The target is an antibiotic biosynthesis monooxygenase from Neisseriales, possibly a single domain of the protein.

Target sequence: MQENSLIGKVLEVATLNIISGKTAEFEAAFKLASPLVTSISGYIKHDLVAGIEKPDQYILLIWWESLDAHMIGFRESQEYQQWKELLHKFFAPDTTVLHYTKKF

Starting nanobody (VHH) binder, numbered sequentially along the chain: QVQLQESGGGLVQPGGSLRLSCTASESIDNLLKVGWYRQISGKERELVARIFMILGTTDYSDSVKGRFTITRDNTKNTVYLQMNSLKRGDTAVYYCNAVRVRNGRASEIWGQGTQVTVSS

This is the structural model for those sequences.
């Protein structure tokens, strides 16, 4: 079990609402872009999941060693600029990002 | 097991030019980024220039902007650093660096370095 290895780590939860008709293109672009985030110091792992009830909504889950690994290490990098260029064109305006800590 | 081979270093007068080459043992299309770092004697390695393979986007340190240009030739698996208007402060060992991501894991590869000396 690897659950204890994530206690105290930070989960980024990004709710991504994809522009209608663009989900296949988004998924292809995500595959190309994912090395930009997985190469960042403090990245642990991620999942991209598609909504069943809302098939144009995805949740991007990224585990980080710390909040600063995401908010400074990734968000201030050139990798993030390219991530935005590749992916943000697919997002409707109501996209959100929140962070959580694992307690148990 | 990607290997990087640098060439093109040497001695040059201030104001001169050199072109460094970094050839990879496999296709550079499979790399996330390739860059040049330098180590000035007594200092930490610092980024000089890099190119990201996905979009071809380049990034330069402030100290070399407008003087150095990084380019790639995918048919030769080679990344170049054209260094113009060289200054004494550019004297350093220049290292090629590549990052490969496979199965969600990044690995960093370094060349052995090539000396650039700017001196009259």
């Amino acid at each position: 079990m690897q659950e204890n290895s994530l206690i105290g780590k930070v989960l980024e939860v990004a709710t991504l609402n994809i522009i209608s008709g663009k989900t296949a293109e988004f998924e292809a672009a995500f595959k190309l872009a994912s090395p930009l985030v997985t190469s960042i110091s403090g990245y642990i792992k991620h999942d991209l999941v598609a909504g069943i009830e809302k098939p144009d909504q995805y949740i991007l889950l990224i585990w980080w060693e710390s909040l600063d690994a995401h908010m400074i290490g990734f968000r201030e990098s050139q990798e993030y600029q390219q991530w935005k260029e590749l992916l943000h064109k697919f997002f409707a305006p109501d996209t959100t990002v929140l962070h959580y800590t694992k307690k148990f | 097991q990607v290997q990087l081979q640098e060439s093109g270093g040497g001695l040059v007068q201030p104001g001169g030019s050199l072109r460094l080459s970094c050839t990879a043992s496999e296709s550079i299309d499979n790399l996330l980024k390739v860059g040049w770092y330098r180590q000035i004697s007594g200092k930490e390695r610092e980024l000089v220039a890099r190119i990201f393979m996905i979009l071809g986007t380049t990034d330069y340190s402030d100290s070399v902007k407008g003087r150095f240009t990084i380019t790639r030739d995918n048919t030769k698996n080679t990344v170049y650093l054209q260094m113009n208007s060289l200054k004494r402060g550019d004297t350093a060992v220049y290292y090629c660096n590549a990052v490969r991501v496979r199965n969600g894991r990044a690995s960093e590869i370094w060349g052995q370095g090539t000396q650039v000396t700017v001196s009259s």

All structures and effects on binding described here are computational predictions, not measurements.

## Candidate 1: p.Leu55Phe

The first replacement puts an aromatic ring in place of Leu55, in the binder's CDR2 loop. The starting design has no reliable predicted position on the target, so the leucine has no known partners. The candidate comes out behind in the prediction and is dropped. Its placement is also uncertain, leaving no contacts to explain the result.

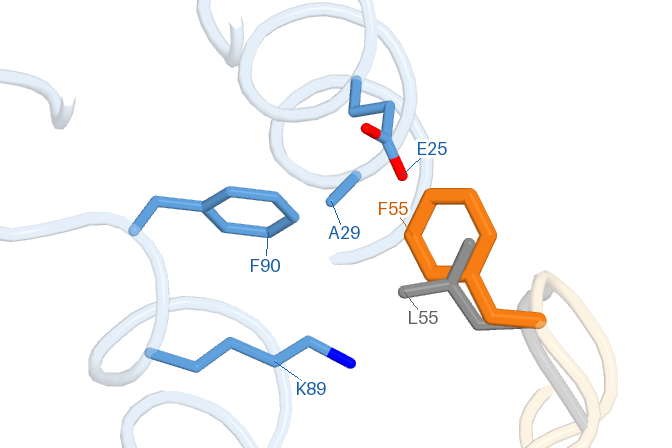
The p.Leu55Phe replacement near target Glu25, Ala29, Lys89 and Phe90, with the old binder overlaid on the new pose, the old side chain gray, the new one orange and target residues blue. Here and below, any dashes link polar atoms that lie close in one sampled model; the text counts only contacts that most of the models share.

## Candidate 2: p.Leu55Arg

The same binder leucine becomes arginine, which is long and positively charged. Predicted binding is reduced relative to the starting design. Arginine can pair with acidic side chains, but the model finds no dependable binding mode in which to judge such a pairing.

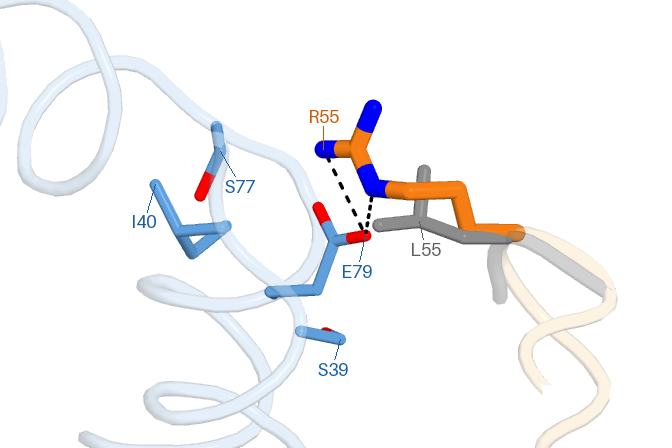
The p.Leu55Arg replacement near target Ser39, Ile40, Ser77 and Glu79, with the old binder overlaid on the new pose.

## Candidate 3: p.Leu55Lys

Lysine offers binder position 55 a positive charge on a slimmer, flexible chain. This replacement is predicted to be deleterious, and the complex remains poorly defined. Neither basic residue improves on leucine here.

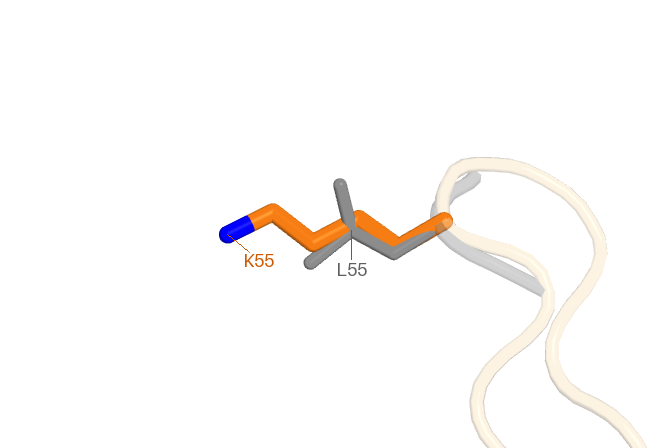
The p.Leu55Lys replacement, with the old binder overlaid on the new pose and no target residue close enough to draw.

## Candidate 4: p.Leu32Ile

Binder Leu32, in CDR1, likewise has no assignable contacts in the starting design. Isoleucine keeps its size and hydrophobicity but moves the branch closer to the backbone. The result is a predicted loss. With neither design reliably docked, the cost cannot be traced to a particular interaction.

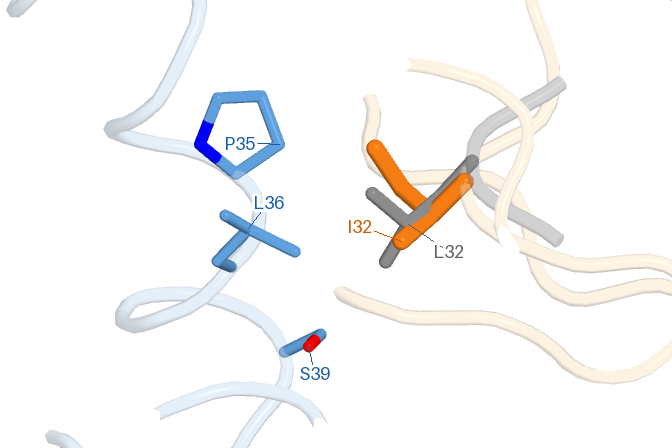
The p.Leu32Ile replacement with target Pro35, Leu36 and Ser39.

## Candidate 5: p.Leu32Phe

Binder Leu32 is exchanged for phenylalanine, a larger and flatter hydrophobic residue. The candidate falls behind the starting design in the prediction. The extra nonpolar surface does not settle the binder on a site, and the reason for the decline is unclear.

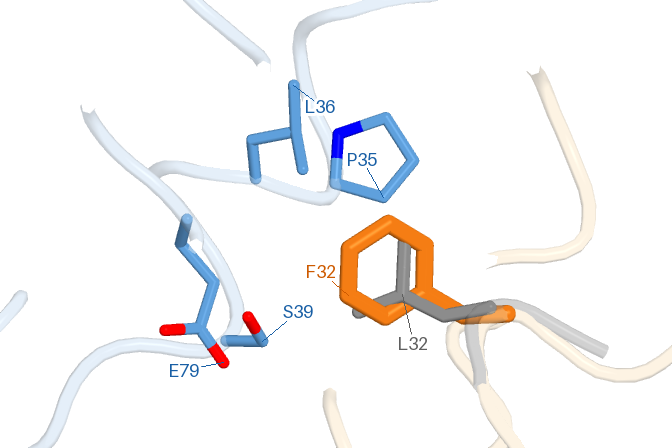
The p.Leu32Phe replacement with target Pro35, Leu36, Ser39 and Glu79.

## Candidate 6: p.Leu55Trp

Tryptophan, the bulkiest side chain, replaces binder Leu55, whose partners are still undefined. Predicted binding is reduced, and the model again gives no trustworthy arrangement to interpret. The starting sequence remains the best design so far.

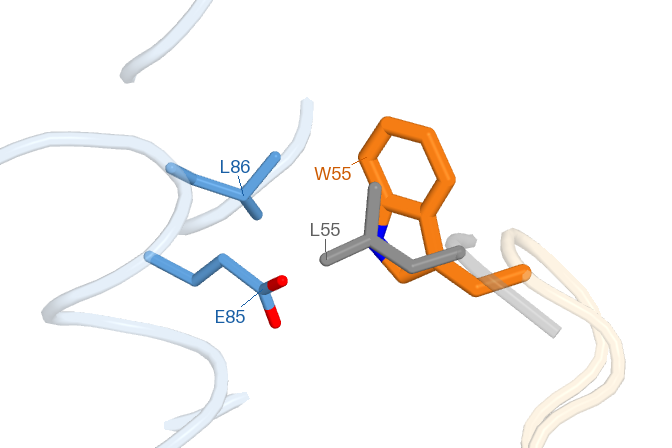
The p.Leu55Trp replacement with target Glu85 and Leu86.

## Candidate 7: p.Thr57Val

Binder Thr57, in CDR2, has no established contacts either. Valine has nearly the same branched shape, with a methyl group where threonine has a hydroxyl. The modelled interface improves greatly, and this candidate becomes the best design so far.

The binder now has a defined position, with Val57 resting against Gln82 in a target helix. Although glutamine has a polar tip, its methylene groups can support nonpolar packing. Valine may suit that surface because it avoids partly burying a hydroxyl. One contact hardly explains so large a gain, however, and the replacement may also favor a loop shape that lets neighboring residues engage.

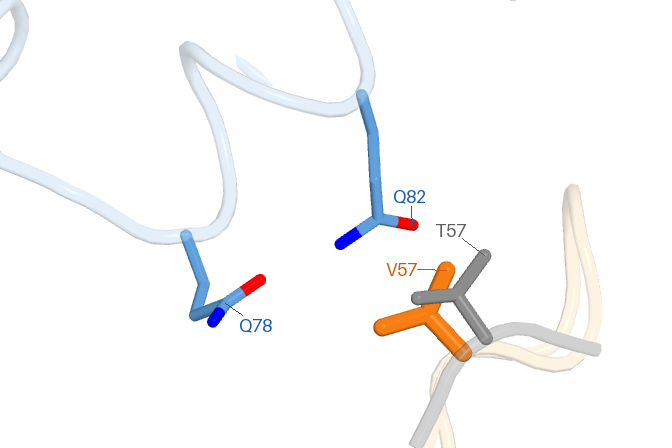
The p.Thr57Val replacement with target Gln78 and Gln82.

## Candidate 8: p.Phe52Asn

In the design carrying Val57, the CDR2 residue Phe52 lies against target Gln78, Glu79 and Gln82. It is replaced by the smaller, polar asparagine. A large predicted loss follows, and the binder's position becomes uncertain again. The ring probably supplies a broad surface for the aliphatic parts of these helical side chains, which a short amide cannot cover. A polar patch on the target therefore need not call for a polar partner.

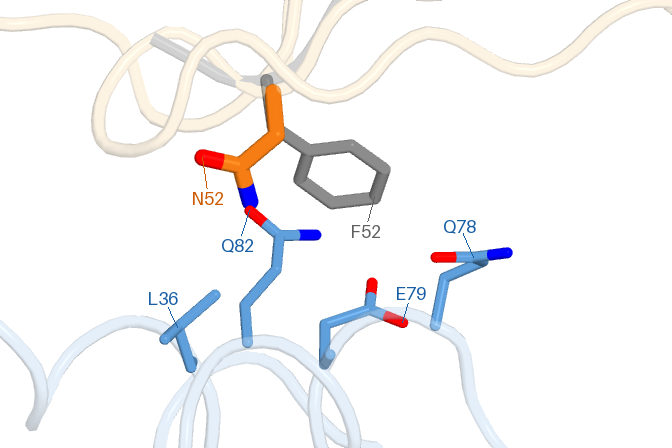
The p.Phe52Asn variant overlaid on the earlier design's pose, with target Leu36, Gln78, Glu79 and Gln82.

## Candidate 9: p.Leu32Asp

Binder Leu32 now contacts Pro35 and Leu36, a hydrophobic patch on another target helix. Aspartate puts a negative charge in its place. The replacement is predicted to be strongly deleterious, and no reliable complex remains. A carboxylate would likely give up water against this patch without gaining a polar partner. Hydrophobicity alone may not suffice, though, since isoleucine and phenylalanine also trail leucine in the starting background.

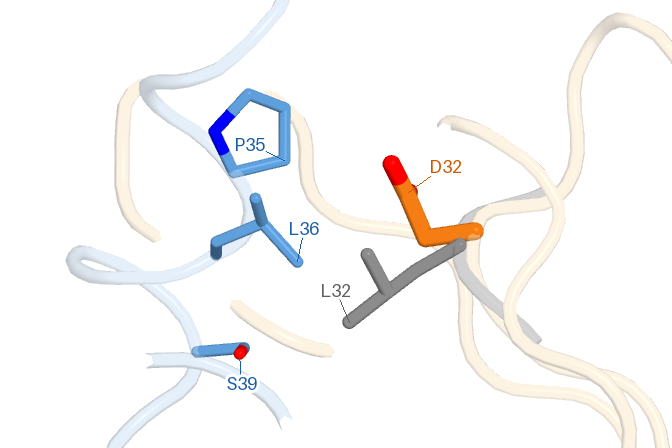
The p.Leu32Asp variant overlaid on the earlier design's pose, with target Pro35, Leu36 and Ser39.

## Candidate 10: p.Leu55Ser

In the best design so far, binder Leu55 nestles among target Gln82, Glu85 and Leu86. Serine shortens the side chain and adds a hydroxyl. The modelled interface deteriorates sharply, and the binder loses its defined placement. Serine is probably too short and polar to maintain the packing, especially against Leu86. Together with the earlier replacements here, this suggests that both the size and the aliphatic character of leucine matter.

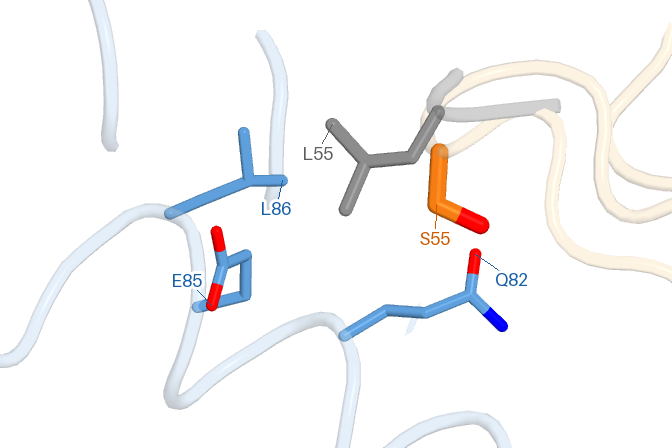
The p.Leu55Ser variant overlaid on the earlier design's pose, with target Gln82, Glu85 and Leu86.

## Candidate 11: p.Val57Ala

Binder Val57, which touches target Gln82, is trimmed to alanine. The candidate comes out behind in the prediction, so valine stays. Ala57 still reaches Gln82, but presumably covers less of it. Since threonine has the shape and alanine the nonpolar character, valine's advantage may lie in combining the two.

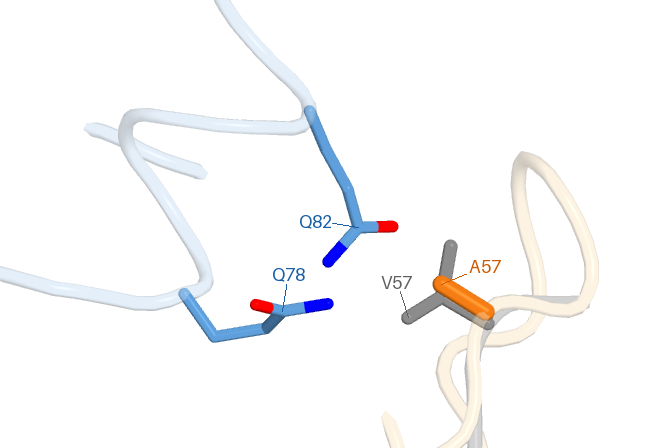
The p.Val57Ala replacement with target Gln78 and Gln82.

## Candidate 12: p.Leu55Phe

Phenylalanine is tested at binder position 55 again, this time with Val57 present and the leucine in contact with target Gln82, Glu85 and Leu86. Predicted binding is greatly reduced. The model can no longer place the binder with confidence. A rigid, flat ring may fit poorly where the smaller branched chain sits, even though both are hydrophobic.

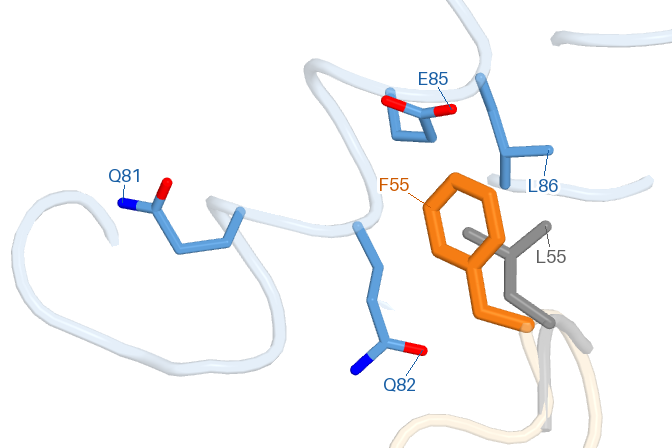
The p.Leu55Phe variant overlaid on the earlier design's pose, with target Gln81, Gln82, Glu85 and Leu86.

## Candidate 13: p.Gly104Asn

Binder Gly104, in CDR3, only grazes target Thr38, in a helix, and Tyr43, in a loop. Asparagine adds a short polar side chain. The modelled interface improves, and the design carrying Val57 and Asn104 becomes the best design so far.

Asn104 makes firmer contact with Thr38. The gain plausibly comes from filling space that glycine leaves empty, using a group that tolerates nearby water. Asparagine also adopts many of the turn conformations available to glycine, which may help preserve the loop.

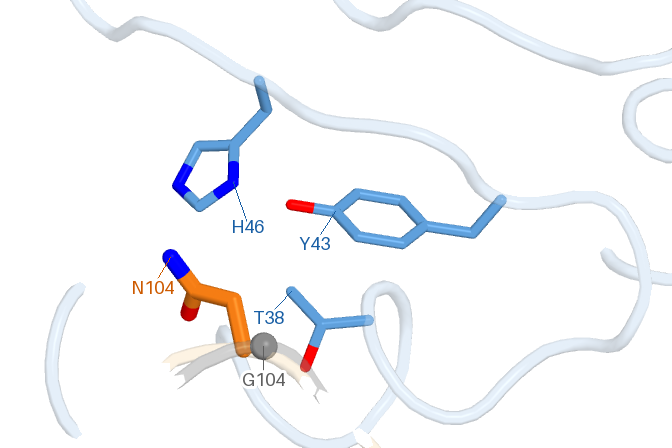
The p.Gly104Asn replacement with target Thr38, Tyr43 and His46.

## Candidate 14: p.Val57Met

With Asn104 present, binder Val57 contacts target Gln78 as well as Gln82. Methionine substitutes a longer, unbranched nonpolar chain. The outcome is a predicted loss. Met57 keeps Gln82 and reaches Glu85, but gives up Gln78. This shift along the helix, together with methionine's flexibility, may make for a looser fit than compact valine provides.

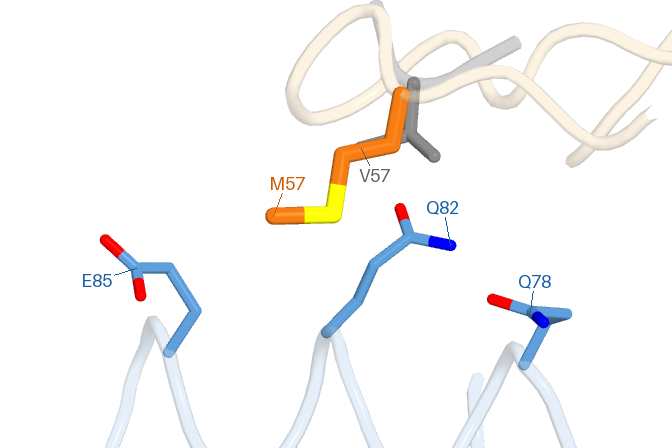
The p.Val57Met replacement with target Gln78, Gln82 and Glu85.

## Candidate 15: p.Lys33Asn

Binder Lys33, in CDR1, forms a salt bridge with target Glu79. Asparagine is shorter and uncharged. The candidate falls far behind in the prediction and has no dependable docked arrangement. The likeliest cause is removal of the charge pair, which may help to orient the binder on the helix. Asparagine can form hydrogen bonds, but offers neither lysine's reach nor its attraction to a carboxylate.

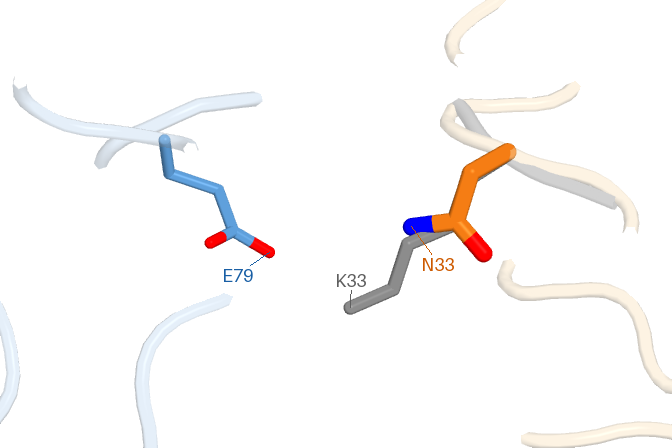
The p.Lys33Asn variant overlaid on the earlier design's pose, with target Glu79.

## Candidate 16: p.Arg50Phe

Binder Arg50, in CDR2, makes only marginal contact with target Gln78. Phenylalanine exchanges its flexible, charged chain for a hydrophobic ring. The modelled interface deteriorates. Phe50 has no consistent partner on the target, so the ring adds no evident packing. The faint contact lost explains little, and arginine may also contribute through its charge near the acidic helix or by supporting neighboring binder residues.

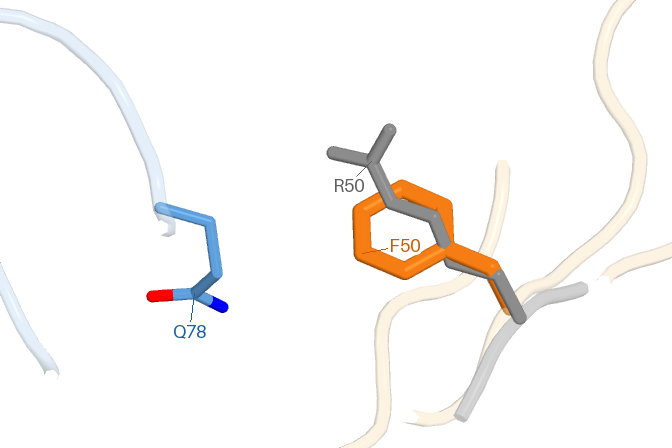
The p.Arg50Phe replacement with target Gln78.

## Candidate 17: p.Asn104Asp

Binder Asn104, which rests against target Thr38, becomes aspartate, similar in shape but negatively charged. Predicted binding is essentially unchanged, and asparagine is retained. Asp104 contacts Tyr43 in addition to Thr38, yet this brings no clear benefit. The position appears to reward a short polar side chain, with little preference between an amide and a carboxylate.

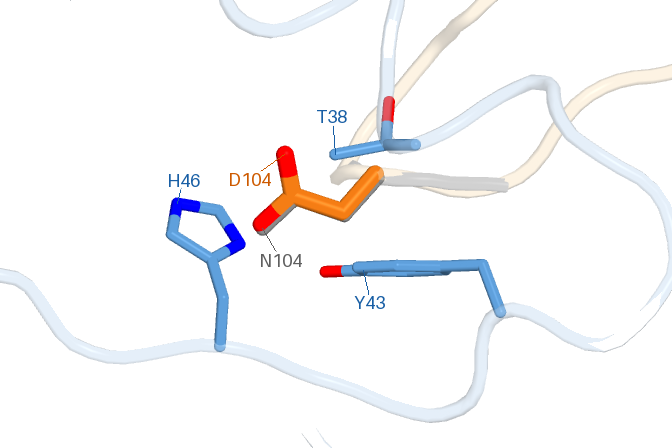
The p.Asn104Asp replacement with target Thr38, Tyr43 and His46.

## Candidate 18: p.Leu55Trp

Tryptophan is retested at binder position 55, now alongside Val57 and Asn104, replacing the leucine that contacts target Gln82, Glu85 and Leu86. The replacement is predicted to be highly deleterious, and the complex becomes poorly defined. The indole is probably too bulky for this spot. Leucine thus comes out ahead in the prediction against every aromatic, basic or small polar alternative tested.

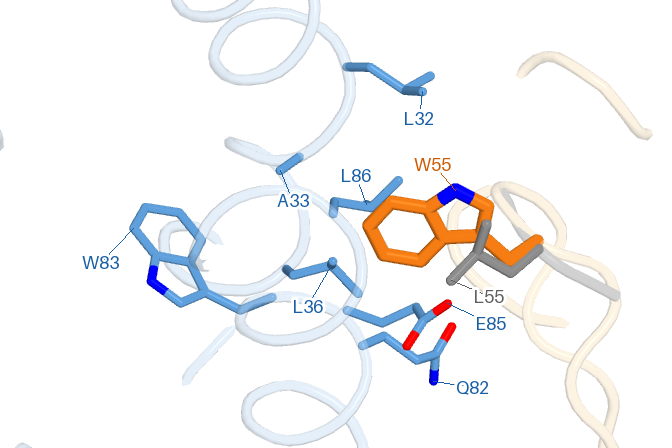
The p.Leu55Trp variant overlaid on the earlier design's pose, with target Leu32, Ala33, Leu36, Gln82, Trp83, Glu85 and Leu86.

## The resulting design

The best design overall is candidate 13, which carries p.Thr57Val and p.Gly104Asn. It comes out far ahead of the starting design in the prediction, with the larger step due to Val57. Confidence in its modelled interface is moderate.

Final binder sequence: QVQLQESGGGLVQPGGSLRLSCTASESIDNLLKVGWYRQISGKERELVARIFMILGVTDYSDSVKGRFTITRDNTKNTVYLQMNSLKRGDTAVYYCNAVRVRNNRASEIWGQGTQVTVSS

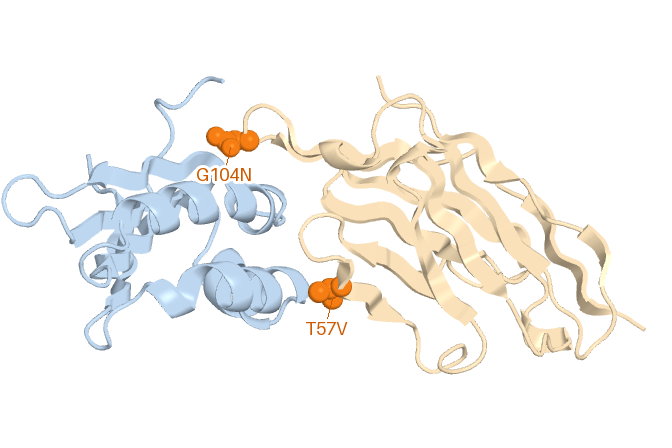
The final complex, with the target pale blue, the binder pale orange and the side chains changed by p.Thr57Val and p.Gly104Asn as orange spheres.

## What the predictions favor at this target

The predictions favor a binder that spans two helical stretches with closely fitted nonpolar side chains, supported by a salt bridge. Along target Gln78 to Leu86, the preferred binder residues are an aromatic Phe52 over Gln78, Glu79 and Gln82, a medium-sized aliphatic Leu55 against Gln82, Glu85 and Leu86, and a compact, branched Val57 beside Gln78 and Gln82. Binder Lys33 supplies a long, positively charged partner for target Glu79.

On the other stretch, target Pro35 and Leu36 are best matched by leucine at binder position 32, and target Thr38 by a short polar residue, asparagine or aspartate, at position 104. Binder Ile54 also contacts target Leu32 and Leu36, binder Val101 meets Pro35 and Ser39, and binder Ala106 meets Ser39. These binder positions are not varied, so their preferences remain untested.

The largest predicted losses come from putting short polar or acidic residues in place of binder Leu32, Phe52 or Leu55, removing the charge of Lys33, or introducing an aromatic ring at position 55. Also disfavored are threonine, alanine or methionine at position 57, phenylalanine in place of Arg50 and, in the starting background, basic residues at position 55 and isoleucine or phenylalanine at position 32. Across the nonpolar positions, the predictions favor matching the side chain's size and shape to the local surface over adding hydrophobic bulk.